# Reshaping a minibinder for a Microvirga DUF6894 protein

The target is a DUF6894 domain-containing protein from Microvirga.

Target sequence: MARYYFDIHDGAQSVRDDDGAEFDSLDAAVQAATRSAAEIGTIRLGRGDTRDVVIEVRDERSQRVCTVKASMDREREEYYRLSVVG

Starting binder sequence: QPPNFTLKEVKAEIRKTVKIVSAYLKKSGGDLKEAIDRIFASAKLDYPKYKDELDKLKKELEAKYLNQ

The two are predicted to dock like this:
């Protein structure tokens, strides 16, 4: 078991995790960070915000051990035209 | 393909995810109830064999995070 901390950056603000949580492994912490980034990204995309959601995973020594980025795009269909020259 | 997790592992991941998302939404705003609904809808699709246990966990986390 080791404790990891999840700092979240959504482009508008940063939310520092002072509590952390215990995980069996770094892989388990990264899985939770990945799921969280996806959920937060979904919330923000629903509001029309396409800025990246970044979660930095820190260990007990305050070292960054992983960064998870959820990137979102929204493409307007009216600008898409397929032209074949040929 | 979802990981082949045990019930204990699935529940642990969900508890951690809800904690992280809840802390974020407290400061940024947003609908925590909707986020919880999505997390559990996805989990039940990935792990239909744990549906009843996931429904129990959902009620527990709603009580913990939505009654504050």
């Amino acid at each position: 078991m080791a404790r990891y901390y999840f700092d979240i950056h959504d482009g508008a603000q940063s939310v520092r995790d002072d509590d952390g949580a215990e995980f069996d492994s770094l892989d388990a912490a990264v899985q939770a960070a990945t799921r969280s980034a996806a959920e937060i990204g979904t919330i923000r995309l629903g509001r029309g915000d396409t800025r990246d959601v970044v979660i930095e995973v820190r260990d007990e020594r305050s070292q960054r051990v992983c960064t998870v980025k959820a990137s979102m795009d929204r493409e307007r269909e009216e600008y898409y035209r397929l032209s074949v020259v040929g | 393909q979802p990981p082949n997790f045990t019930l204990k592992e699935v529940k642990a991941e969900i508890r951690k995810t809800v904690k992280i998302v809840s802390a974020y939404l407290k400061k940024s705003g947003g609908d925590l109830k909707e986020a919880i609904d999505r997390i559990f809808a996805s989990a039940k699709l990935d792990y239909p064999k744990y549906k009843d246990e996931l429904d129990k966990l959902k009620k527990e986390l709603e009580a913990k995070y939505l009654n504050q």

All structures and binding outcomes here are computed predictions, and none has been tested by experiment.

## 1. Positions 20 and 29

Ile20, in the binder's first helix, rests against target Phe6, Ala32 and Ser36, while the binder's loop residue Gly29 has no steady contact. Is a variant with tyrosine in place of Ile20 and tryptophan in place of Gly29 affinity-enhancing, affinity-reducing or neutral?

Result: Strongly affinity-reducing, by prediction. Tyr20 keeps only target Phe6, and Trp29 finds no partner. The tyrosine ring may be too bulky for this site, though losing a flexible glycine could also matter.

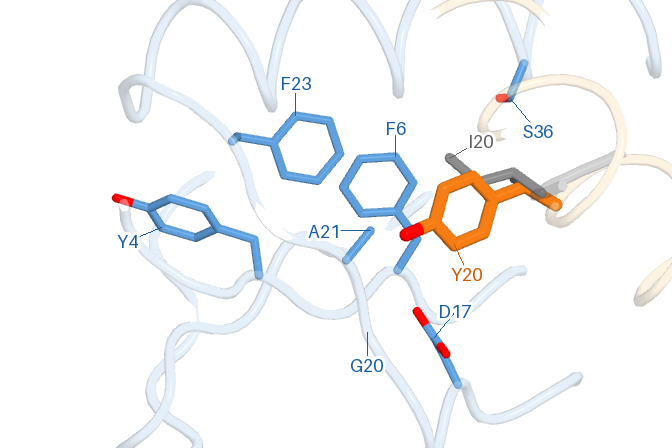
Tyrosine in place of Ile20, with the old side chain gray, the new one orange, and target residues including Phe6, Phe23 and Ser36 blue. Here and below, any dashes link polar atoms that lie close in one sampled model; the text goes by what most predictions agree on, which may be fewer bonds.

## 2. Positions 29 and 38

Arg38, in the binder's second helix, lies against target Thr42. With glutamate in place of Gly29 and tryptophan in place of Arg38, would binding suffer?

Result: Yes, predicted binding suffers greatly. Trp38 still meets target Thr42, and Glu29 makes no lasting contact. Removing a positive charge near target Glu39, or constraining the loop, may be responsible.

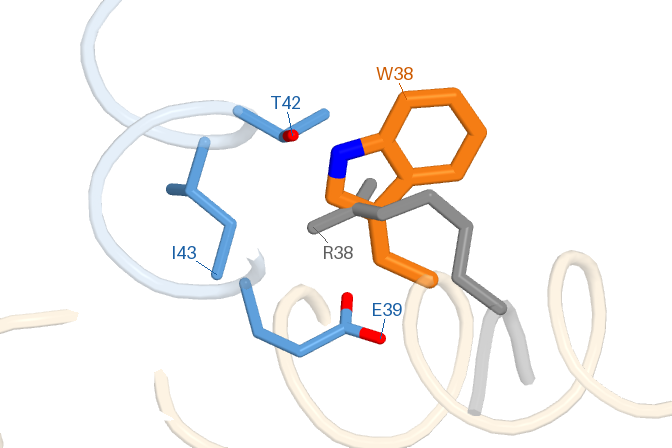
Tryptophan in place of Arg38, beside target Glu39, Thr42 and Ile43.

## 3. Positions 16 and 29

Binder Lys16 touches target Ala21 and Phe23 and hydrogen-bonds to the backbone of target Glu22. Would a variant with arginine in place of Lys16 and glutamine in place of Gly29 bind less well than the working design?

Result: Yes, far less well in the model. Arg16 retains only target Phe23, Gln29 engages nothing, and binder Glu13 loses target Gln31. Arginine's broad tip may fit poorly, but the loop edit could share the blame.

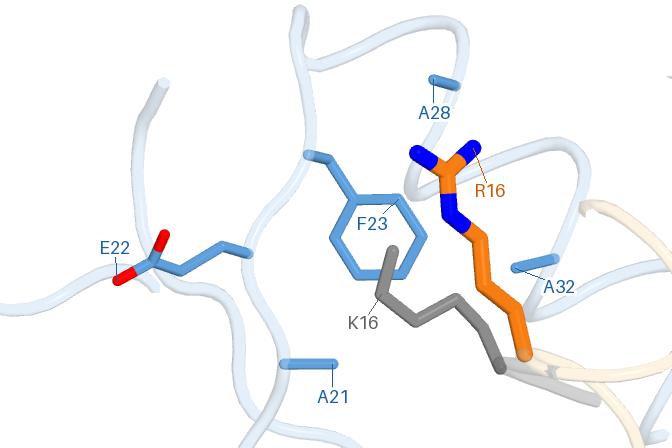
Arginine in place of Lys16, near target Ala21, Glu22 and Phe23.

## 4. Positions 24 and 35

Binder Tyr24 nestles among target Ile8, Asp10, Val15 and Ile40, hydrogen-bonding to target Asp10 and Arg44. Binder Ala35 grazes target Glu39 and Ile43. Do glutamine in place of Tyr24 and leucine in place of Ala35 leave the target bound more firmly?

Result: No, it is predicted to be held far less firmly. The binder cannot be placed reliably, so its new contacts are unknown. Losing the well-connected aromatic ring is a plausible cause.

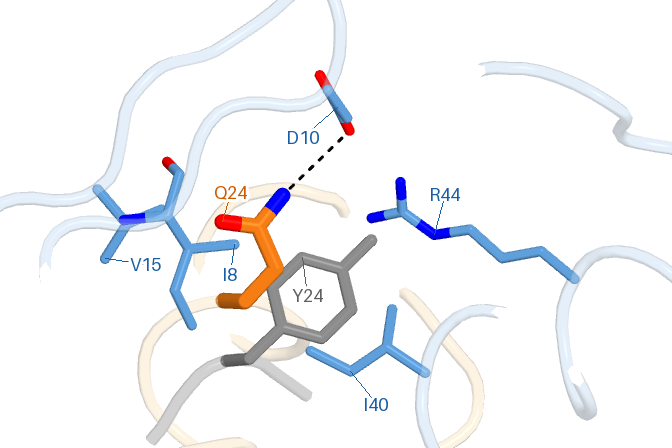
Glutamine in place of Tyr24, with target Ile8, Asp10, Val15, Ile40 and Arg44.

## 5. Positions 17 and 38

Binder Thr17 leans on target Arg35, and binder Arg38 on target Thr42. Is glutamate in place of Thr17, together with valine in place of Arg38, neutral for binding?

Result: No, it is predicted to be highly detrimental. Glu17 forms a salt bridge with target Arg35 but also approaches target Glu39, and repulsion may cancel the benefit. Val38 touches target Thr42 and Ile43 but supplies no balancing positive charge.

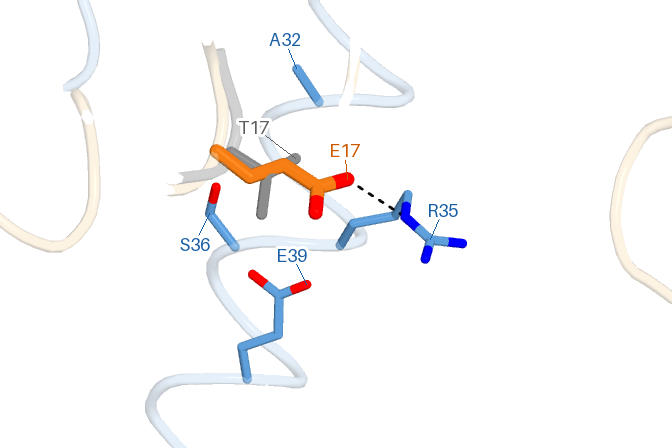
Glutamate in place of Thr17, near target Arg35, Ser36 and Glu39.

## 6. Positions 27 and 46

Binder Lys27 contacts target Val15, and binder Asp46 just brushes target Arg35. Do arginine in place of Lys27 and alanine in place of Asp46 enhance affinity, reduce it or leave it unchanged?

Result: They reduce predicted affinity. Arg27 keeps the same partner, while Ala46 has none. The cost may come from losing a weak charge attraction to target Arg35.

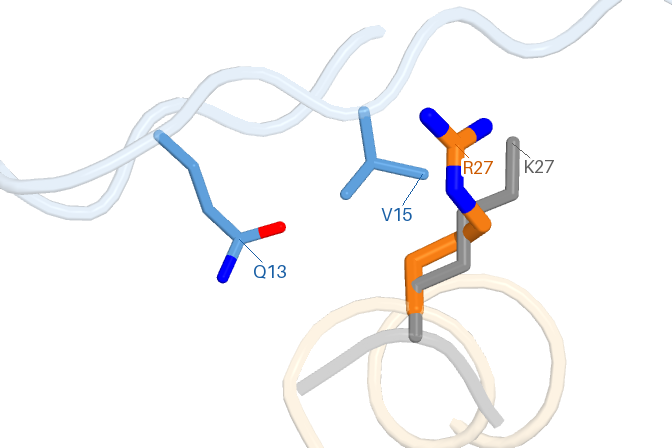
Arginine in place of Lys27, beside target Gln13 and Val15.

## 7. Positions 24 and 39

Binder Tyr24 hydrogen-bonds to target Asp10 and Arg44, and binder Ile39 sits against target Glu39. With phenylalanine in place of Tyr24 and valine in place of Ile39, would binding suffer?

Result: Yes, modelled binding falls sharply. Phe24 preserves the ring's packing but loses both hydrogen bonds, while Val39 still reaches target Glu39. The missing hydroxyl is the likelier cause, though the edits are not separated.

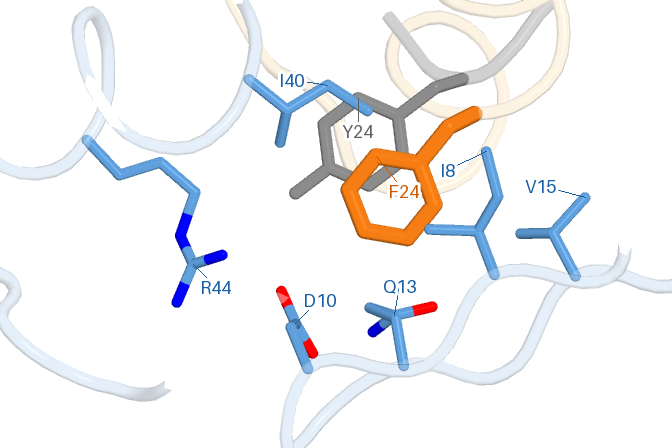
Phenylalanine in place of Tyr24, among target Ile8, Asp10, Val15, Ile40 and Arg44.

## 8. Positions 17 and 21

Binder Thr17 touches target Arg35, and binder Val21 touches target Ser36. Would a variant with valine in place of Thr17 and leucine in place of Val21 bind less well than the working design?

Result: No, it is expected to bind better, and both edits enter the working design. Val17 adds target Ala32, and Leu21 adds target Glu39 and Ile40. Valine has a methyl where threonine has a hydroxyl, which probably suits the nonpolar alanine on the target's helix.

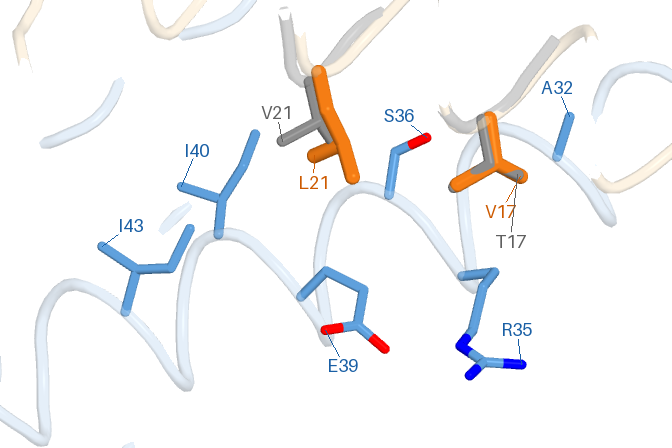
Valine in place of Thr17 and leucine in place of Val21, along target Ala32, Arg35, Ser36, Glu39 and Ile40.

## 9. Positions 24 and 30

Binder Tyr24 still bonds to target Asp10 and Arg44, while Gly30 in the binder's loop skims target Arg47. Do phenylalanine in place of Tyr24 and tyrosine in place of Gly30 give a firmer hold on the target?

Result: No, the predicted hold is weaker. Tyr30 settles against target Ile43, Arg44 and Arg47 and hydrogen-bonds to that Arg44, but Phe24 again lacks both hydroxyl bonds. The added loop contacts apparently cannot compensate.

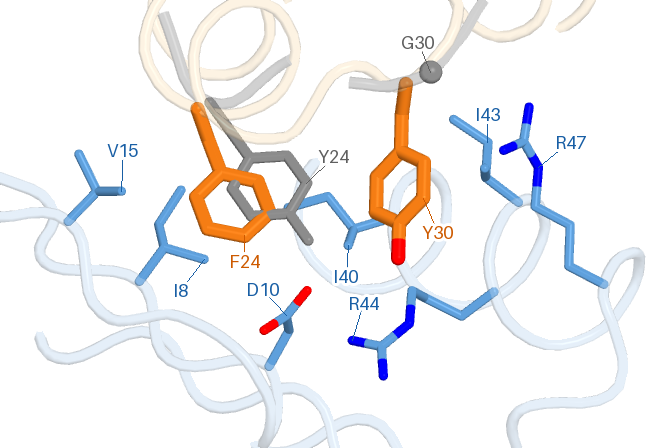
Phenylalanine in place of Tyr24 and tyrosine in place of Gly30, with target Asp10, Ile43, Arg44 and Arg47.

## 10. Positions 16 and 17

Binder Lys16 meets the target strand from Ala21 to Phe23, and binder Val17 meets target Ala32 and Arg35. Is histidine in place of Lys16, with isoleucine in place of Val17, a neutral change?

Result: No, it is computed to be very detrimental. His16 trades the bond to target Glu22 for one to target Asp17 and adds target Phe6 and Gly20. Ile17 keeps the same partners. These contacts do not readily explain so large a drop.

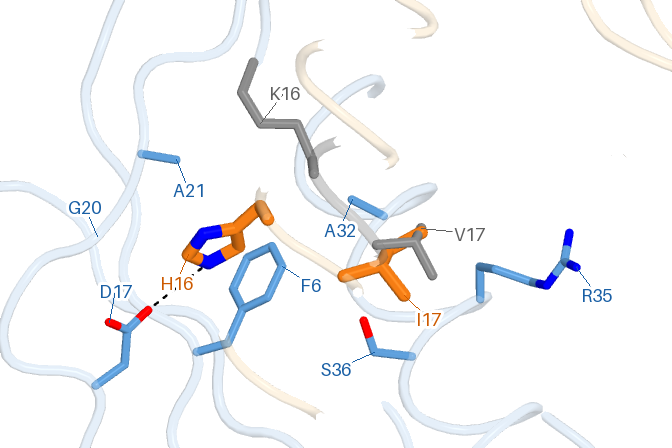
Histidine in place of Lys16 and isoleucine in place of Val17, near target Phe6, Asp17, Ala32 and Arg35.

## 11. Positions 24 and 39

Binder Tyr24 lies on target Ile8, Val15 and Ile40 while making its two hydrogen bonds, and binder Ile39 adjoins target Glu39. Is a variant with leucine in place of Tyr24 and tyrosine in place of Ile39 affinity-enhancing, affinity-reducing or neutral?

Result: Strongly affinity-reducing in the model. Leu24 shifts toward target Phe6, Asp7 and Ile55 and makes neither bond, while Tyr39 adds target Arg35. Hydrophobic packing alone seems insufficient at binder position 24.

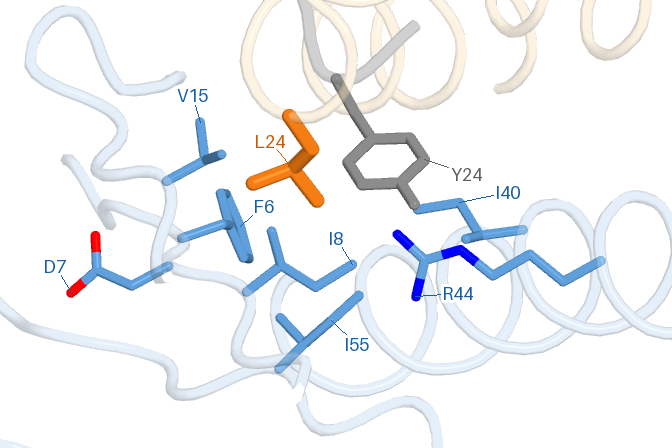
Leucine in place of Tyr24, among target Phe6, Ile8, Ile40 and Ile55.

## 12. Positions 17 and 56

Binder Val17 touches target Ala32 and Arg35, whereas Lys56, in the binder's third helix, has no steady contact. With threonine in place of Val17 and glutamate in place of Lys56, would binding suffer?

Result: Yes, predicted binding suffers badly. Thr17 loses target Ala32, and hydrogen bonds to the target backbone at Gly20 and Glu22 disappear. Glu56 stays off the interface, which suggests that the valine matters, although the charge reversal could act indirectly.

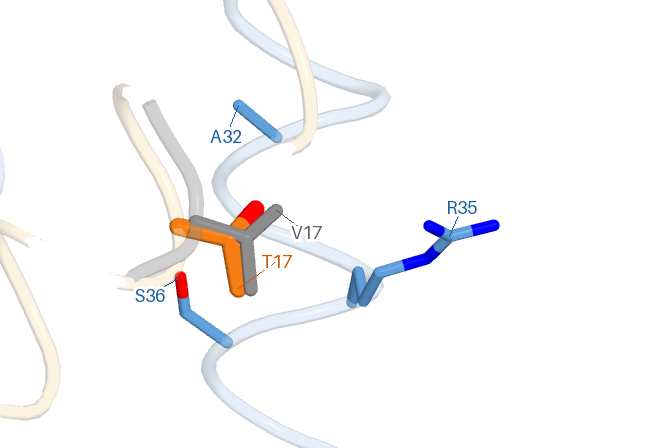
Threonine in place of Val17, beside target Ala32, Arg35 and Ser36.

## 13. Positions 16 and 38

Binder Lys16 runs along target Ala21 to Phe23, and binder Arg38 now forms a salt bridge with target Glu39 besides touching target Thr42. Would tyrosine in place of Lys16 and lysine in place of Arg38 make the design bind less well?

Result: No, it is predicted to bind about as well, and the working design stays unchanged. Tyr16 packs broadly and hydrogen-bonds to target Asp17 and the backbone of target Phe6, while Lys38 loses the salt bridge. A gain at one site may offset a loss at the other.

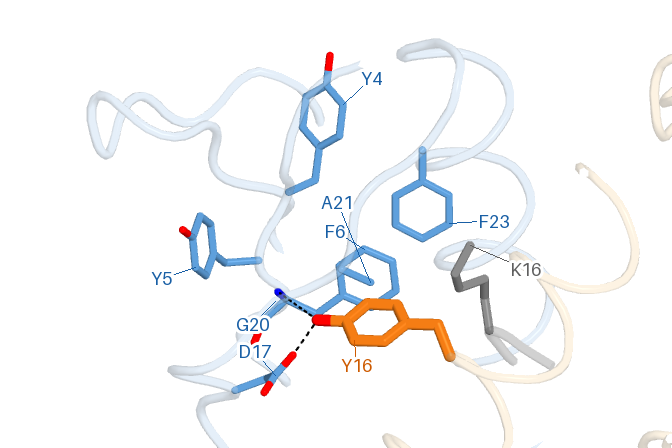
Tyrosine in place of Lys16, with target Phe6, Asp17, Gly20, Ala21 and Phe23.

## 14. Positions 13 and 38

Binder Glu13 rests on target Gln31, and binder Arg38 pairs with target Glu39. Do asparagine in place of Glu13 and glutamate in place of Arg38 leave the target bound more firmly?

Result: No, less firmly, according to the prediction. The shorter Asn13 hardly reaches the target, and Glu38 puts a negative charge beside target Glu39. Turning attraction into repulsion probably contributes.

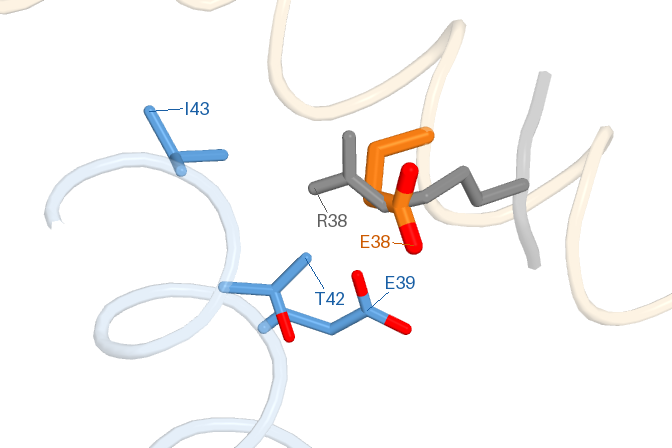
Glutamate in place of Arg38, near target Glu39, Thr42 and Ile43.

## 15. Positions 21 and 35

Binder Leu21 contacts target Ser36, Glu39 and Ile40, while binder Ala35 only grazes target Glu39 and Ile43. Is valine in place of Leu21, with serine in place of Ala35, neutral for binding?

Result: No, it is predicted to be beneficial, and both edits are carried forward. Ser35 hydrogen-bonds to target Glu39, which is also the only partner left to the restored Val21. A small hydroxyl donor suits a carboxylate and may outweigh the lost packing.

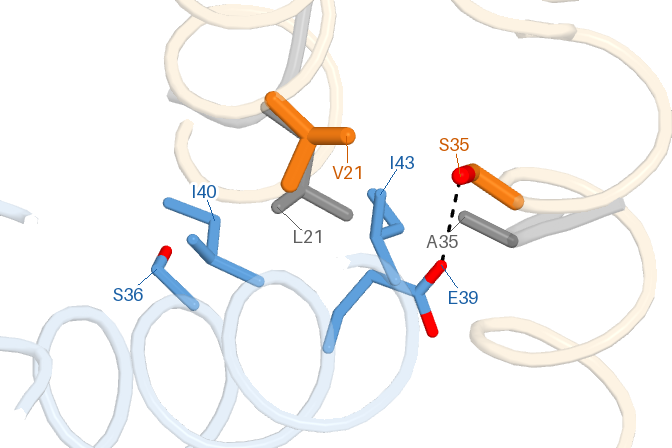
Valine in place of Leu21 and serine in place of Ala35, with target Ser36, Glu39, Ile40 and Ile43.

## 16. Position 20

Binder Ile20 now sits against target Phe6, Ile8 and Ser36. Is threonine in place of Ile20 affinity-enhancing, affinity-reducing or neutral?

Result: Affinity-enhancing, by prediction, and this lone edit joins the working design. Thr20 keeps the same three partners, so the contacts do not explain the gain. A smaller, partly polar side chain may sit more comfortably beside target Ser36.

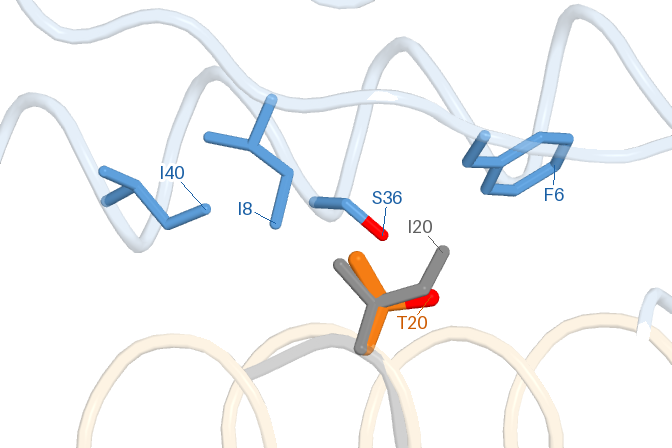
Threonine in place of Ile20, among target Phe6, Ile8, Ser36 and Ile40.

## 17. Positions 29 and 35

The backbone of binder Gly29 now hydrogen-bonds to target Arg47, and binder Ser35 bonds to target Glu39. With tyrosine in place of Gly29 and lysine in place of Ser35, would binding suffer?

Result: Yes, computed binding drops steeply. Both bonds vanish: Tyr29 has no stable partner, and Lys35 lies on target Ile43 instead of pairing with target Glu39. Both positions may need small residues to keep their bonding geometry.

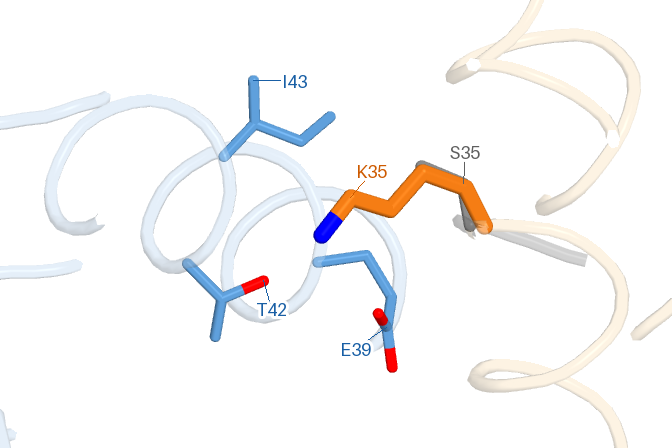
Lysine in place of Ser35, beside target Glu39, Thr42 and Ile43.

## 18. Positions 13 and 27

Binder Glu13 now hydrogen-bonds to target Gln31, touches target Ala32 and forms a salt bridge with target Arg35. Binder Lys27 contacts target Val15. Would a variant with methionine in place of Glu13 and isoleucine in place of Lys27 bind less well?

Result: No, about as well in the model, and neither edit is kept. Met13 lies against the same three residues without polar bonds, and Ile27 adds target Gln13. Nonpolar packing may stand in for the lost bonds.

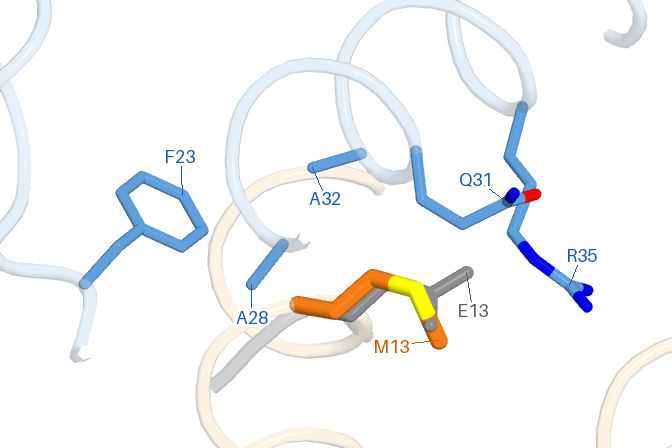
Methionine in place of Glu13, near target Gln31, Ala32 and Arg35.

## Which design ranks highest?

Variant 16 is the overall best, and its predicted binding is far better than that of the start. It carries valine in place of Thr17, threonine in place of Ile20 and serine in place of Ala35.

Final binder sequence: QPPNFTLKEVKAEIRKVVKTVSAYLKKSGGDLKESIDRIFASAKLDYPKYKDELDKLKKELEAKYLNQ

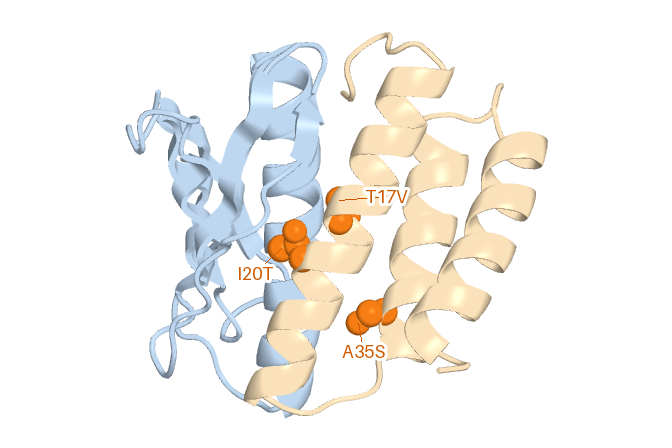
The whole final complex, with the target pale blue, the binder pale orange and the side chains that differ from the start as orange spheres.

## What does this target want from a binder?

The predictions favor an interface carried mainly by the binder's first helix. Binder position 24 prefers tyrosine, with its ring on target Ile8 and Ile40 and its hydroxyl bonded to target Asp10 and Arg44. Position 17 suits a compact, nonpolar valine against target Ala32, and position 20 a small threonine beside target Phe6, Ile8 and Ser36. Binder Lys16 covers the target strand, though tyrosine may also serve there.

On the binder's second helix, the predictions favor partners for target Glu39: a short hydrogen-bond donor at position 35 and arginine at 38. They disfavor acidic side chains near that glutamate, a bulky ring at binder position 20, and replacing binder Tyr24 or Gly29. Only the threonine at position 20 is tested alone, so the other preferences are inferred from paired edits.